The target is a peptidoglycan binding-like domain-containing protein from Streptomyces sp. NTH33, possibly just one domain of it.

Target sequence: MPADPDGPGTLREGGTGPDVAELQQRLLRVPDVYRDGSTGGHYDSTLKAAVARFQLWYGISGDETGVYGDDTRRALESRTTLDDG

The binder is a 120-residue nanobody, numbered sequentially rather than by an antibody scheme.

Starting sequence: QVQLVETGGGLVQAGGSLRLSCAASGNISSIKITGWFRQAPGKQRELVAAINSYGNTEYADSVKGRFTISRDNTKGSVYLQMNSLKPEDTAVYYCAAQSRYGPPGRYSYWGRGTQVTVSS

This is the structural model for those sequences.
């Protein structure tokens, strides 16, 4: 899990694949951040805006706005696990 | 208790620029997010831009690349630099804030608004 901010773990606009679909599925679990969003595995401008909103609302430092880097992933995964409950 | 006061509105020609300022007073440590909303006659109020203390920002698609939100870290004042203004930017602009004690996404504090008019 070592963070490589620009490596294969970072997701950004234009990306595709199952990692993007997982991001989309997790964002749908966060209230009002990605309402009615797609889970098709395409990092489009709608997803970028949702990531930026998540970062803004939850105070994520360390990642570029709208880019799903290590800090954003850590925060999202911690909020969308069953252990949060 | 938080009070928000907008300044900097006015009349400007298309293509011009304005800078709005939002001053906060009262329990300003309770502010998590400050944003700018606008409402044109006959339209619903819409978010223009928002910023938190970490520098994360959000912009409406209609203003990206033309408007920049920023924050003065000493007083917590928030600014909206509006460049390349268009007649469709004409609206009353409101400063608003989310409390750290409220649900995420809820803007609980609102200013009275400042008019921005962009002539063609």
């Amino acid at each position: 899990m070592p963070a490589d901010p620009d490596g294969p773990g970072t997701l950004r606009e234009g990306g595709t694949g199952p990692d993007v679909a997982e991001l989309q599925q997790r964002l749908l679990r966060v209230p009002d951040v990605y309402r009615d969003g797609s889970t098709g595995g395409h990092y489009d401008s709608t997803l970028k805006a949702a990531v930026a909103r998540f970062q803004l609302w939850y105070g994520i430092s360390g990642d570029e706005t709208g880019v799903y880097g290590d800090d954003t992933r850590r925060a999202l995964e911690s909020r969308t696990t069953l252990d949060d409950g | 208790q938080v009070q928000l006061v907008e300044t900097g509105g006015g009349l400007v020609q298309a293509g011009g620029s304005l800078r709005l300022s939002c001053a906060a007073s009262g329990n300003i440590s309770s502010i998590k997010i400050t944003g700018w909303f606008r409402q044109a006659p006959g339209k619903q109020r819409e978010l223009v831009a928002a910023i938190n203390s970490y520098g994360n920002t959000e912009y409406a698609d209609s203003v990206k690349g033309r408007f920049t939100i920023s924050r003065d870290n000493t007083k917590g004042s928030v600014y909206l630099q509006m460049n390349s203004l268009k007649p469709e930017d004409t609206a009353v602009y409101y400063c608003a804030a989310q409390s750290r004690y409220g649900p995420p996404g809820r803007y609980s504090y609102w200013g009275r608004g400042t008019q921005v008019t962009v002539s063609s």

The site on the target combines helical residues (A52, R53 and Q55 through Y58) with loop residues (P31 through V33, G59 through S61, D63 and T65). The nanobody meets it with all three binding loops, CDR1, CDR2 and CDR3. Every structure and outcome here is computed, not measured. The starting design is the first running best.

## Trial 1: Position 50

What does A50R in CDR2 do? It makes a much poorer predicted binder, and is dropped. The binder's A50 only grazes the target's L56, and with arginine the model finds no reliable binding pose. A long, charged side chain may be hard to fit beside that leucine.

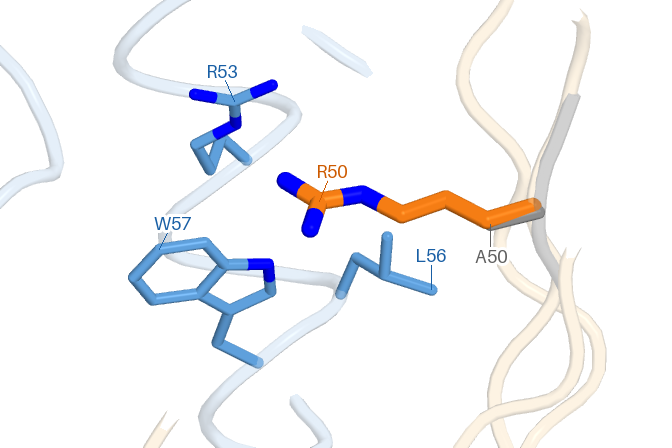
A50R overlaid on the earlier pose near target R53, L56 and W57, with the old side chain gray, the new one orange and target residues blue. Each close-up shows one of several predicted models, with close polar atoms joined by dashes; only those that persist from model to model count as bonds in the text.

## Trial 2: Positions 33 and 54

How do I33L in CDR1 and Y54L in CDR2 fare together? They come out far behind in the prediction. The binder's I33 rests against target L56 and W57, and its Y54 against target G59 and S61. The variant cannot be placed confidently. Both positions stay hydrophobic, so shape may matter, though either substitution could be responsible.

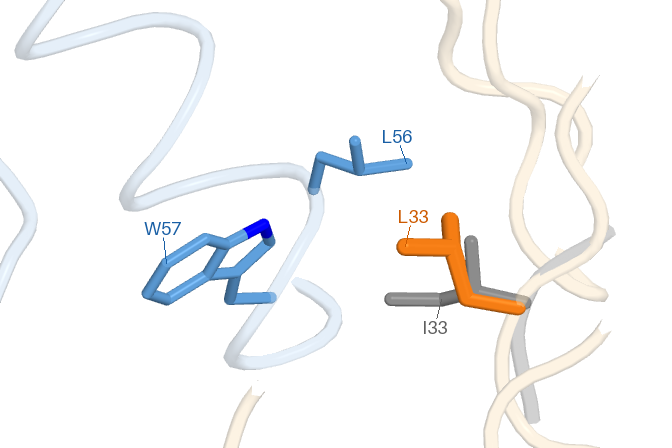
I33L overlaid on the earlier pose, with target L56 and W57.

## Trial 3: Position 50 again

What happens with A50V? This is a much poorer predicted binder. Alanine's light touch on target L56 gives way to an uncertain pose. Valine is uncharged and only modestly larger, so its result and arginine's together suggest that there is little spare room here.

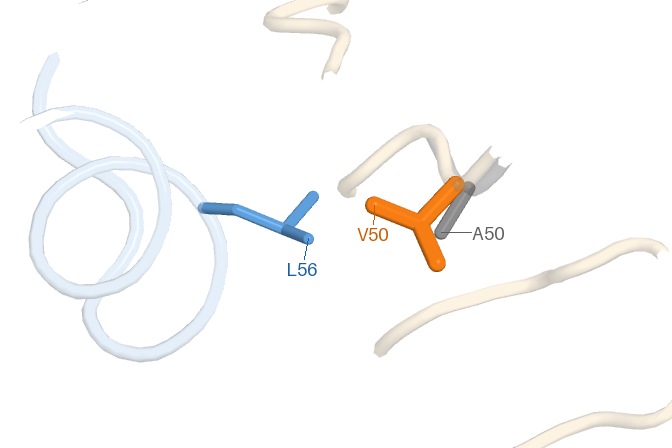
A50V overlaid on the earlier pose, with target L56.

## Trial 4: Position 57

Where does T57Y in CDR2 leave the design? It comes out ahead in the prediction and becomes the running best. The binder's threonine only brushes target A52, L56 and T65, whereas tyrosine settles against T65. Its broad ring probably covers surface that the short threonine can hardly reach.

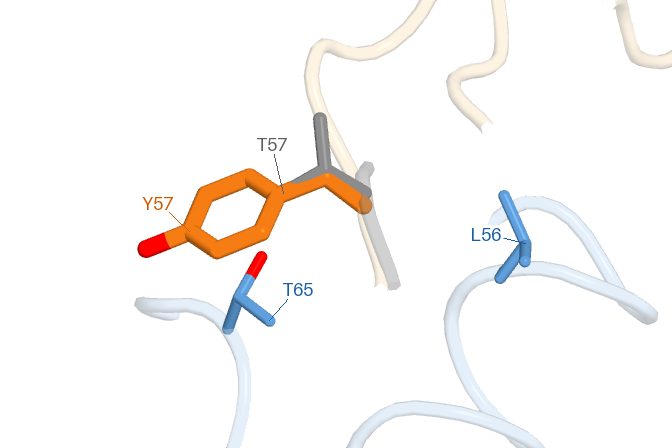
T57Y with target L56 and T65.

## Trial 5: Positions 32 and 57

What follows from K32S in CDR1 with Y57S? The pair falls far behind in the prediction. The binder's K32 touches target W57 lightly in the running best, and serine makes no lasting contact. The binder's S57 gives up the packing on target T65 and just grazes L56. Both side chains may be too short, but their effects cannot be separated.

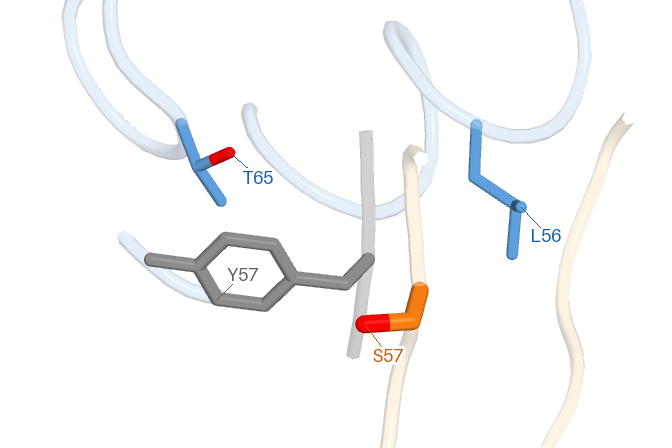
Y57S with target L56 and T65.

## Trial 6: Positions 56 and 57

How does the design respond to N56Q and Y57T in CDR2? It is a much poorer predicted binder. The binder's N56 lies against target Q55 and L56 and hydrogen-bonds to the backbone of I60. Glutamine, one carbon longer, keeps the bond but loses the packing. Returning to threonine also gives up the packing on target T65, so both losses may contribute.

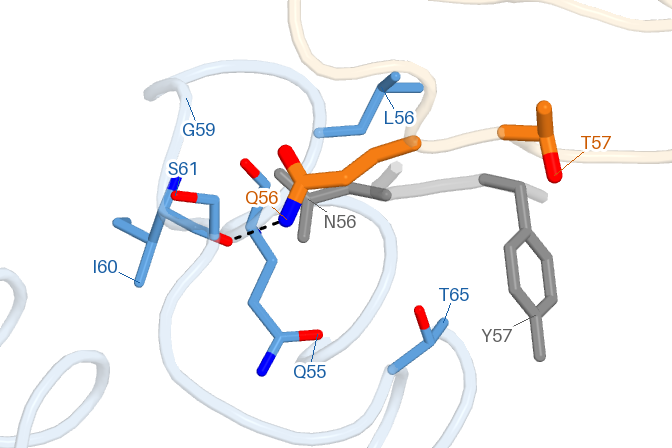
N56Q and Y57T with target Q55, L56, G59, I60, S61 and T65.

## Trial 7: Positions 32 and 57 again

What do K32R and Y57F bring? The variant comes out behind in the prediction. Arginine skims target W57 as lysine does, and phenylalanine sits against target T65 as tyrosine does. That packing apparently needs no hydroxyl group, but these similar contacts leave the decline unexplained.

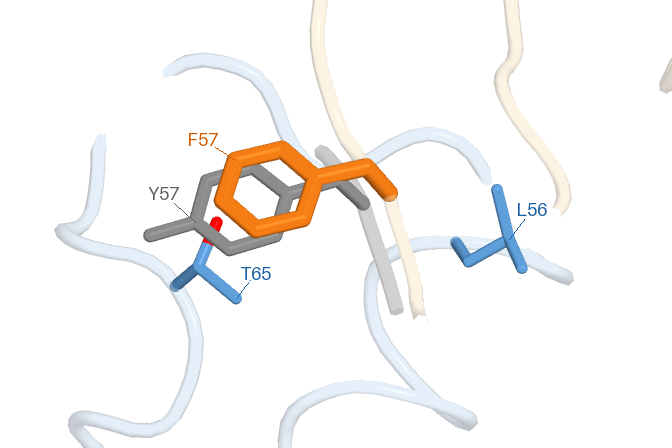
Y57F with target L56 and T65.

## Trial 8: Positions 54 and 57

How do Y54V and Y57R compare with the two CDR2 tyrosines? They give a far poorer predicted binder. The smaller valine still meets target G59 but no longer S61. Arginine leaves target T65 and only brushes L56. Flat rings may cover these small target residues more effectively, though neither substitution is tested alone.

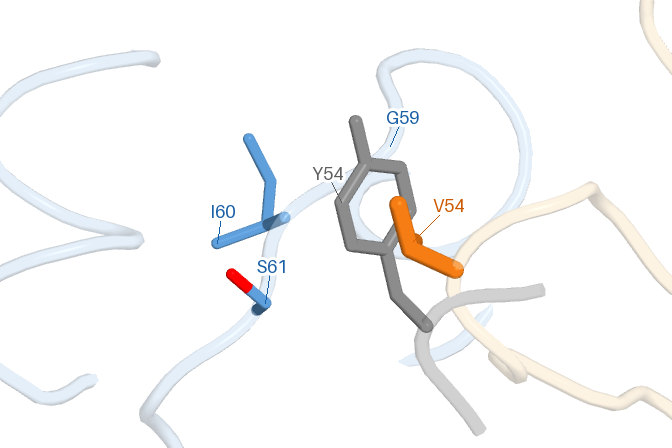
Y54V with target G59, I60 and S61.

## Trial 9: Position 32

What does K32R do by itself? It comes out behind in the prediction. Both side chains are positive and barely reach target W57, so the contacts offer no explanation. This substitution could account for the decline in trial 7, which leaves the effect of Y57F uncertain.

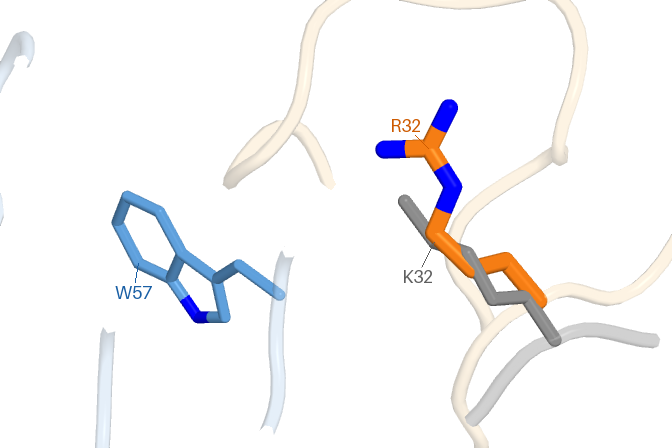
K32R with target W57.

## Trial 10: Positions 33 and 54 again

What comes of I33K with Y54I? The result is a much poorer predicted binder, with no dependable pose. Lysine brings a charge to where isoleucine meets the target's hydrophobic L56 and W57, and Y54I removes the ring lying over target G59 and S61. Either could plausibly disrupt the fit.

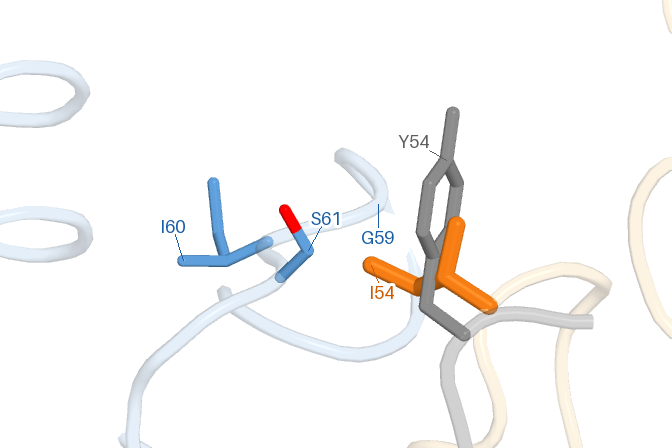
Y54I overlaid on the earlier pose, with target G59, I60 and S61.

## Trial 11: Positions 33 and 53

How does the design fare with I33V in CDR1 and S53V in CDR2? It is a better predicted binder, and both substitutions join Y57 in the running best. The binder's V33 keeps isoleucine's packing on target L56 but not on W57. Binder position 53 makes no persistent contact before or after. Nearby, the binder's N52 gains a hydrogen bond to the backbone of target Q55. The loops may settle a little differently, but neither valine can be credited alone.

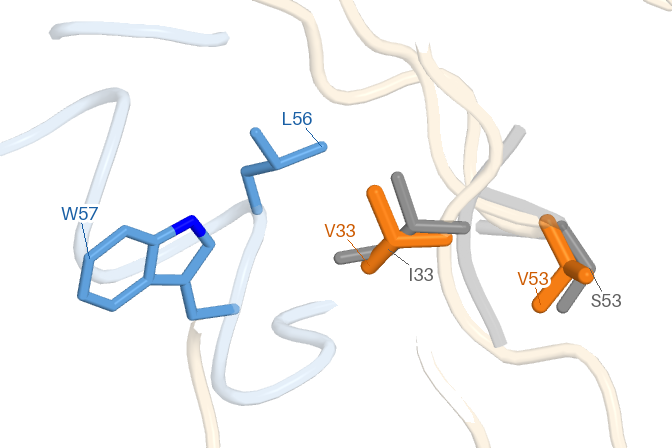
I33V and S53V with target L56 and W57.

## Trial 12: Positions 51 and 58

What is the effect of I51N and E58G in CDR2? They land far behind in the prediction, without a trustworthy pose. The binder's I51 only grazes target L56, while its E58 leans on L56 and forms a salt bridge with target R53. Glycine can supply neither interaction. That is a plausible cause, although making position 51 polar could also unsettle the nanobody's fold.

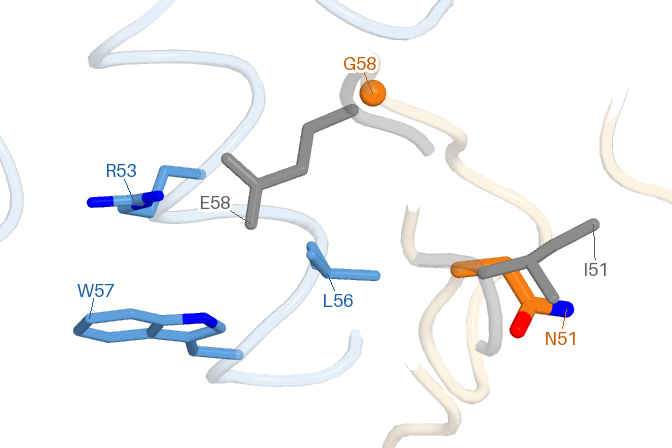
E58G and I51N overlaid on the earlier pose, with target R53, L56 and W57.

## Trial 13: Positions 56 and 105

What happens when N56Q in CDR2 accompanies G105L in CDR3? The variant is a far poorer predicted binder. Before the change, the binder's N56 engages target Q55, L56 and the I60 backbone, and its G105 lightly touches target W57. Afterward, the pose is uncertain. Glutamine may fit less snugly, as trial 6 suggests, and leucine may crowd or stiffen CDR3.

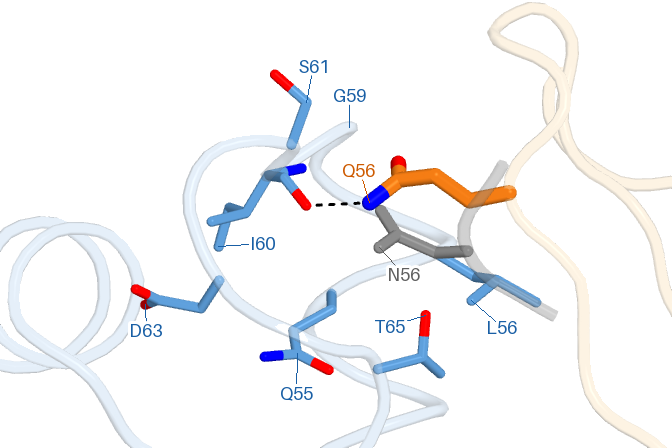
N56Q with target Q55, L56, G59, I60, S61, D63 and T65.

## Trial 14: Positions 98 and 105

How do Q98I and G105F in CDR3 fare? They come out far behind in the prediction. The original residues only skim target W57. Isoleucine now presses against it, phenylalanine meets target P31, W57 and Y58, and the binder's A50 packs against target L56. However, the binder's P104 loses its hold on target Y58. The added contacts do not explain the outcome, though the bulk may push CDR3 out of a favorable shape.

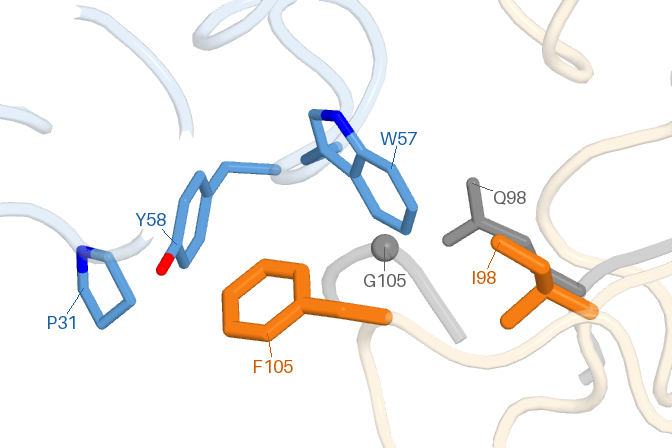
G105F and Q98I with target P31, W57 and Y58.

## Trial 15: Positions 54 and 57 again

Where do Y54H and Y57R leave the design? It is a much poorer predicted binder. Histidine preserves tyrosine's packing on target G59 and S61, while arginine loses target T65 and finds no stable partner. Together with trial 8, this casts suspicion on Y57R, without showing that histidine is harmless.

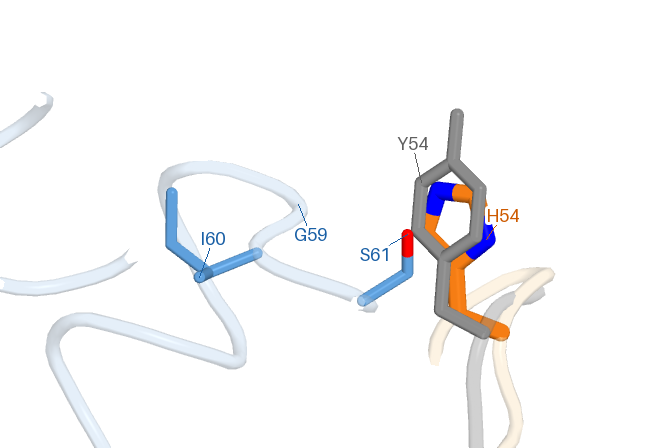
Y54H with target G59, I60 and S61.

## Trial 16: Positions 98 and 103

What do Q98S and P103R in CDR3 do? They come out ahead in the prediction, and both enter the running best. Serine nestles against target W57, which glutamine only brushes. Arginine touches W57 lightly, where proline has no regular target contact. The binder's V33 gains packing on target W57 and its Y101 on target W57 and Y58, while its K32 loses a hydrogen bond to the W57 backbone seen in the preceding running best. A smaller residue and the removal of a rigid proline may let CDR3 close around the tryptophan, but the credit belongs to the pair.

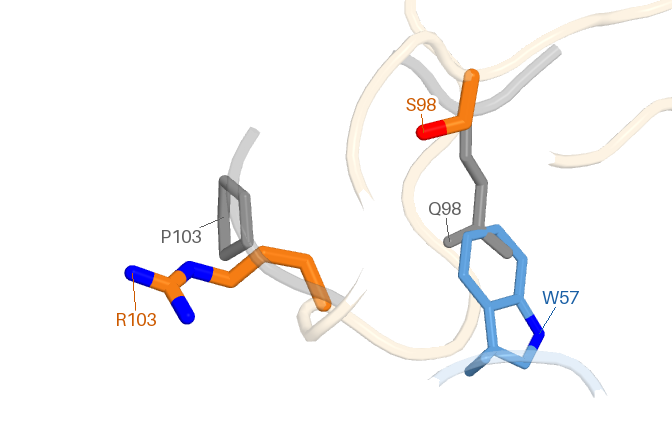
Q98S and P103R with target W57.

## What the predictions favor

The best design overall carries I33V, S53V, T57Y, Q98S and P103R. It is a far better predicted binder than the start, and its interface is modelled with confidence.

Final sequence: QVQLVETGGGLVQAGGSLRLSCAASGNISSIKVTGWFRQAPGKQRELVAAINVYGNYEYADSVKGRFTISRDNTKGSVYLQMNSLKPEDTAVYYCAASSRYGRPGRYSYWGRGTQVTVSS

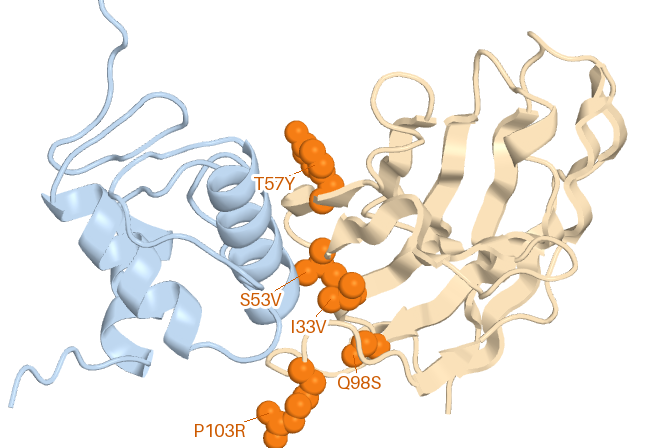
The whole final complex, with the target pale blue, the binder pale orange and side chains that differ from the start as orange spheres.

The predictions favor a close fit around the target's L56 and W57. The binder's V33, compact and hydrophobic, touches both. CDR3 gathers S98, Y101, P104 and Y107 around the tryptophan, and G102 forms a backbone-to-backbone hydrogen bond with it. The binder's Y101 extends this packing to target Y58 and G59, and its P104 to target D32 and V33.

In CDR2, the favored design has short amides at positions 52 and 56, both against target L56. The binder's N52 hydrogen-bonds to the backbone of target Q55 and L56, and its N56 also packs against Q55. An acidic side chain at binder position 58 pairs with target R53. Tyrosines cover the neighboring loop, with binder Y54 over target G59 and S61 and binder Y57 against target T65, the only gain traced to a single substitution.

On the binder, the predictions argue against enlarging A50 or changing K32 to arginine. With less certainty, because these changes come in pairs, they also disfavor a charge at 33, a longer amide at 56, loss of the tyrosine at 54 or the ring at 57, removal of the acid at 58, and bulk in place of G105.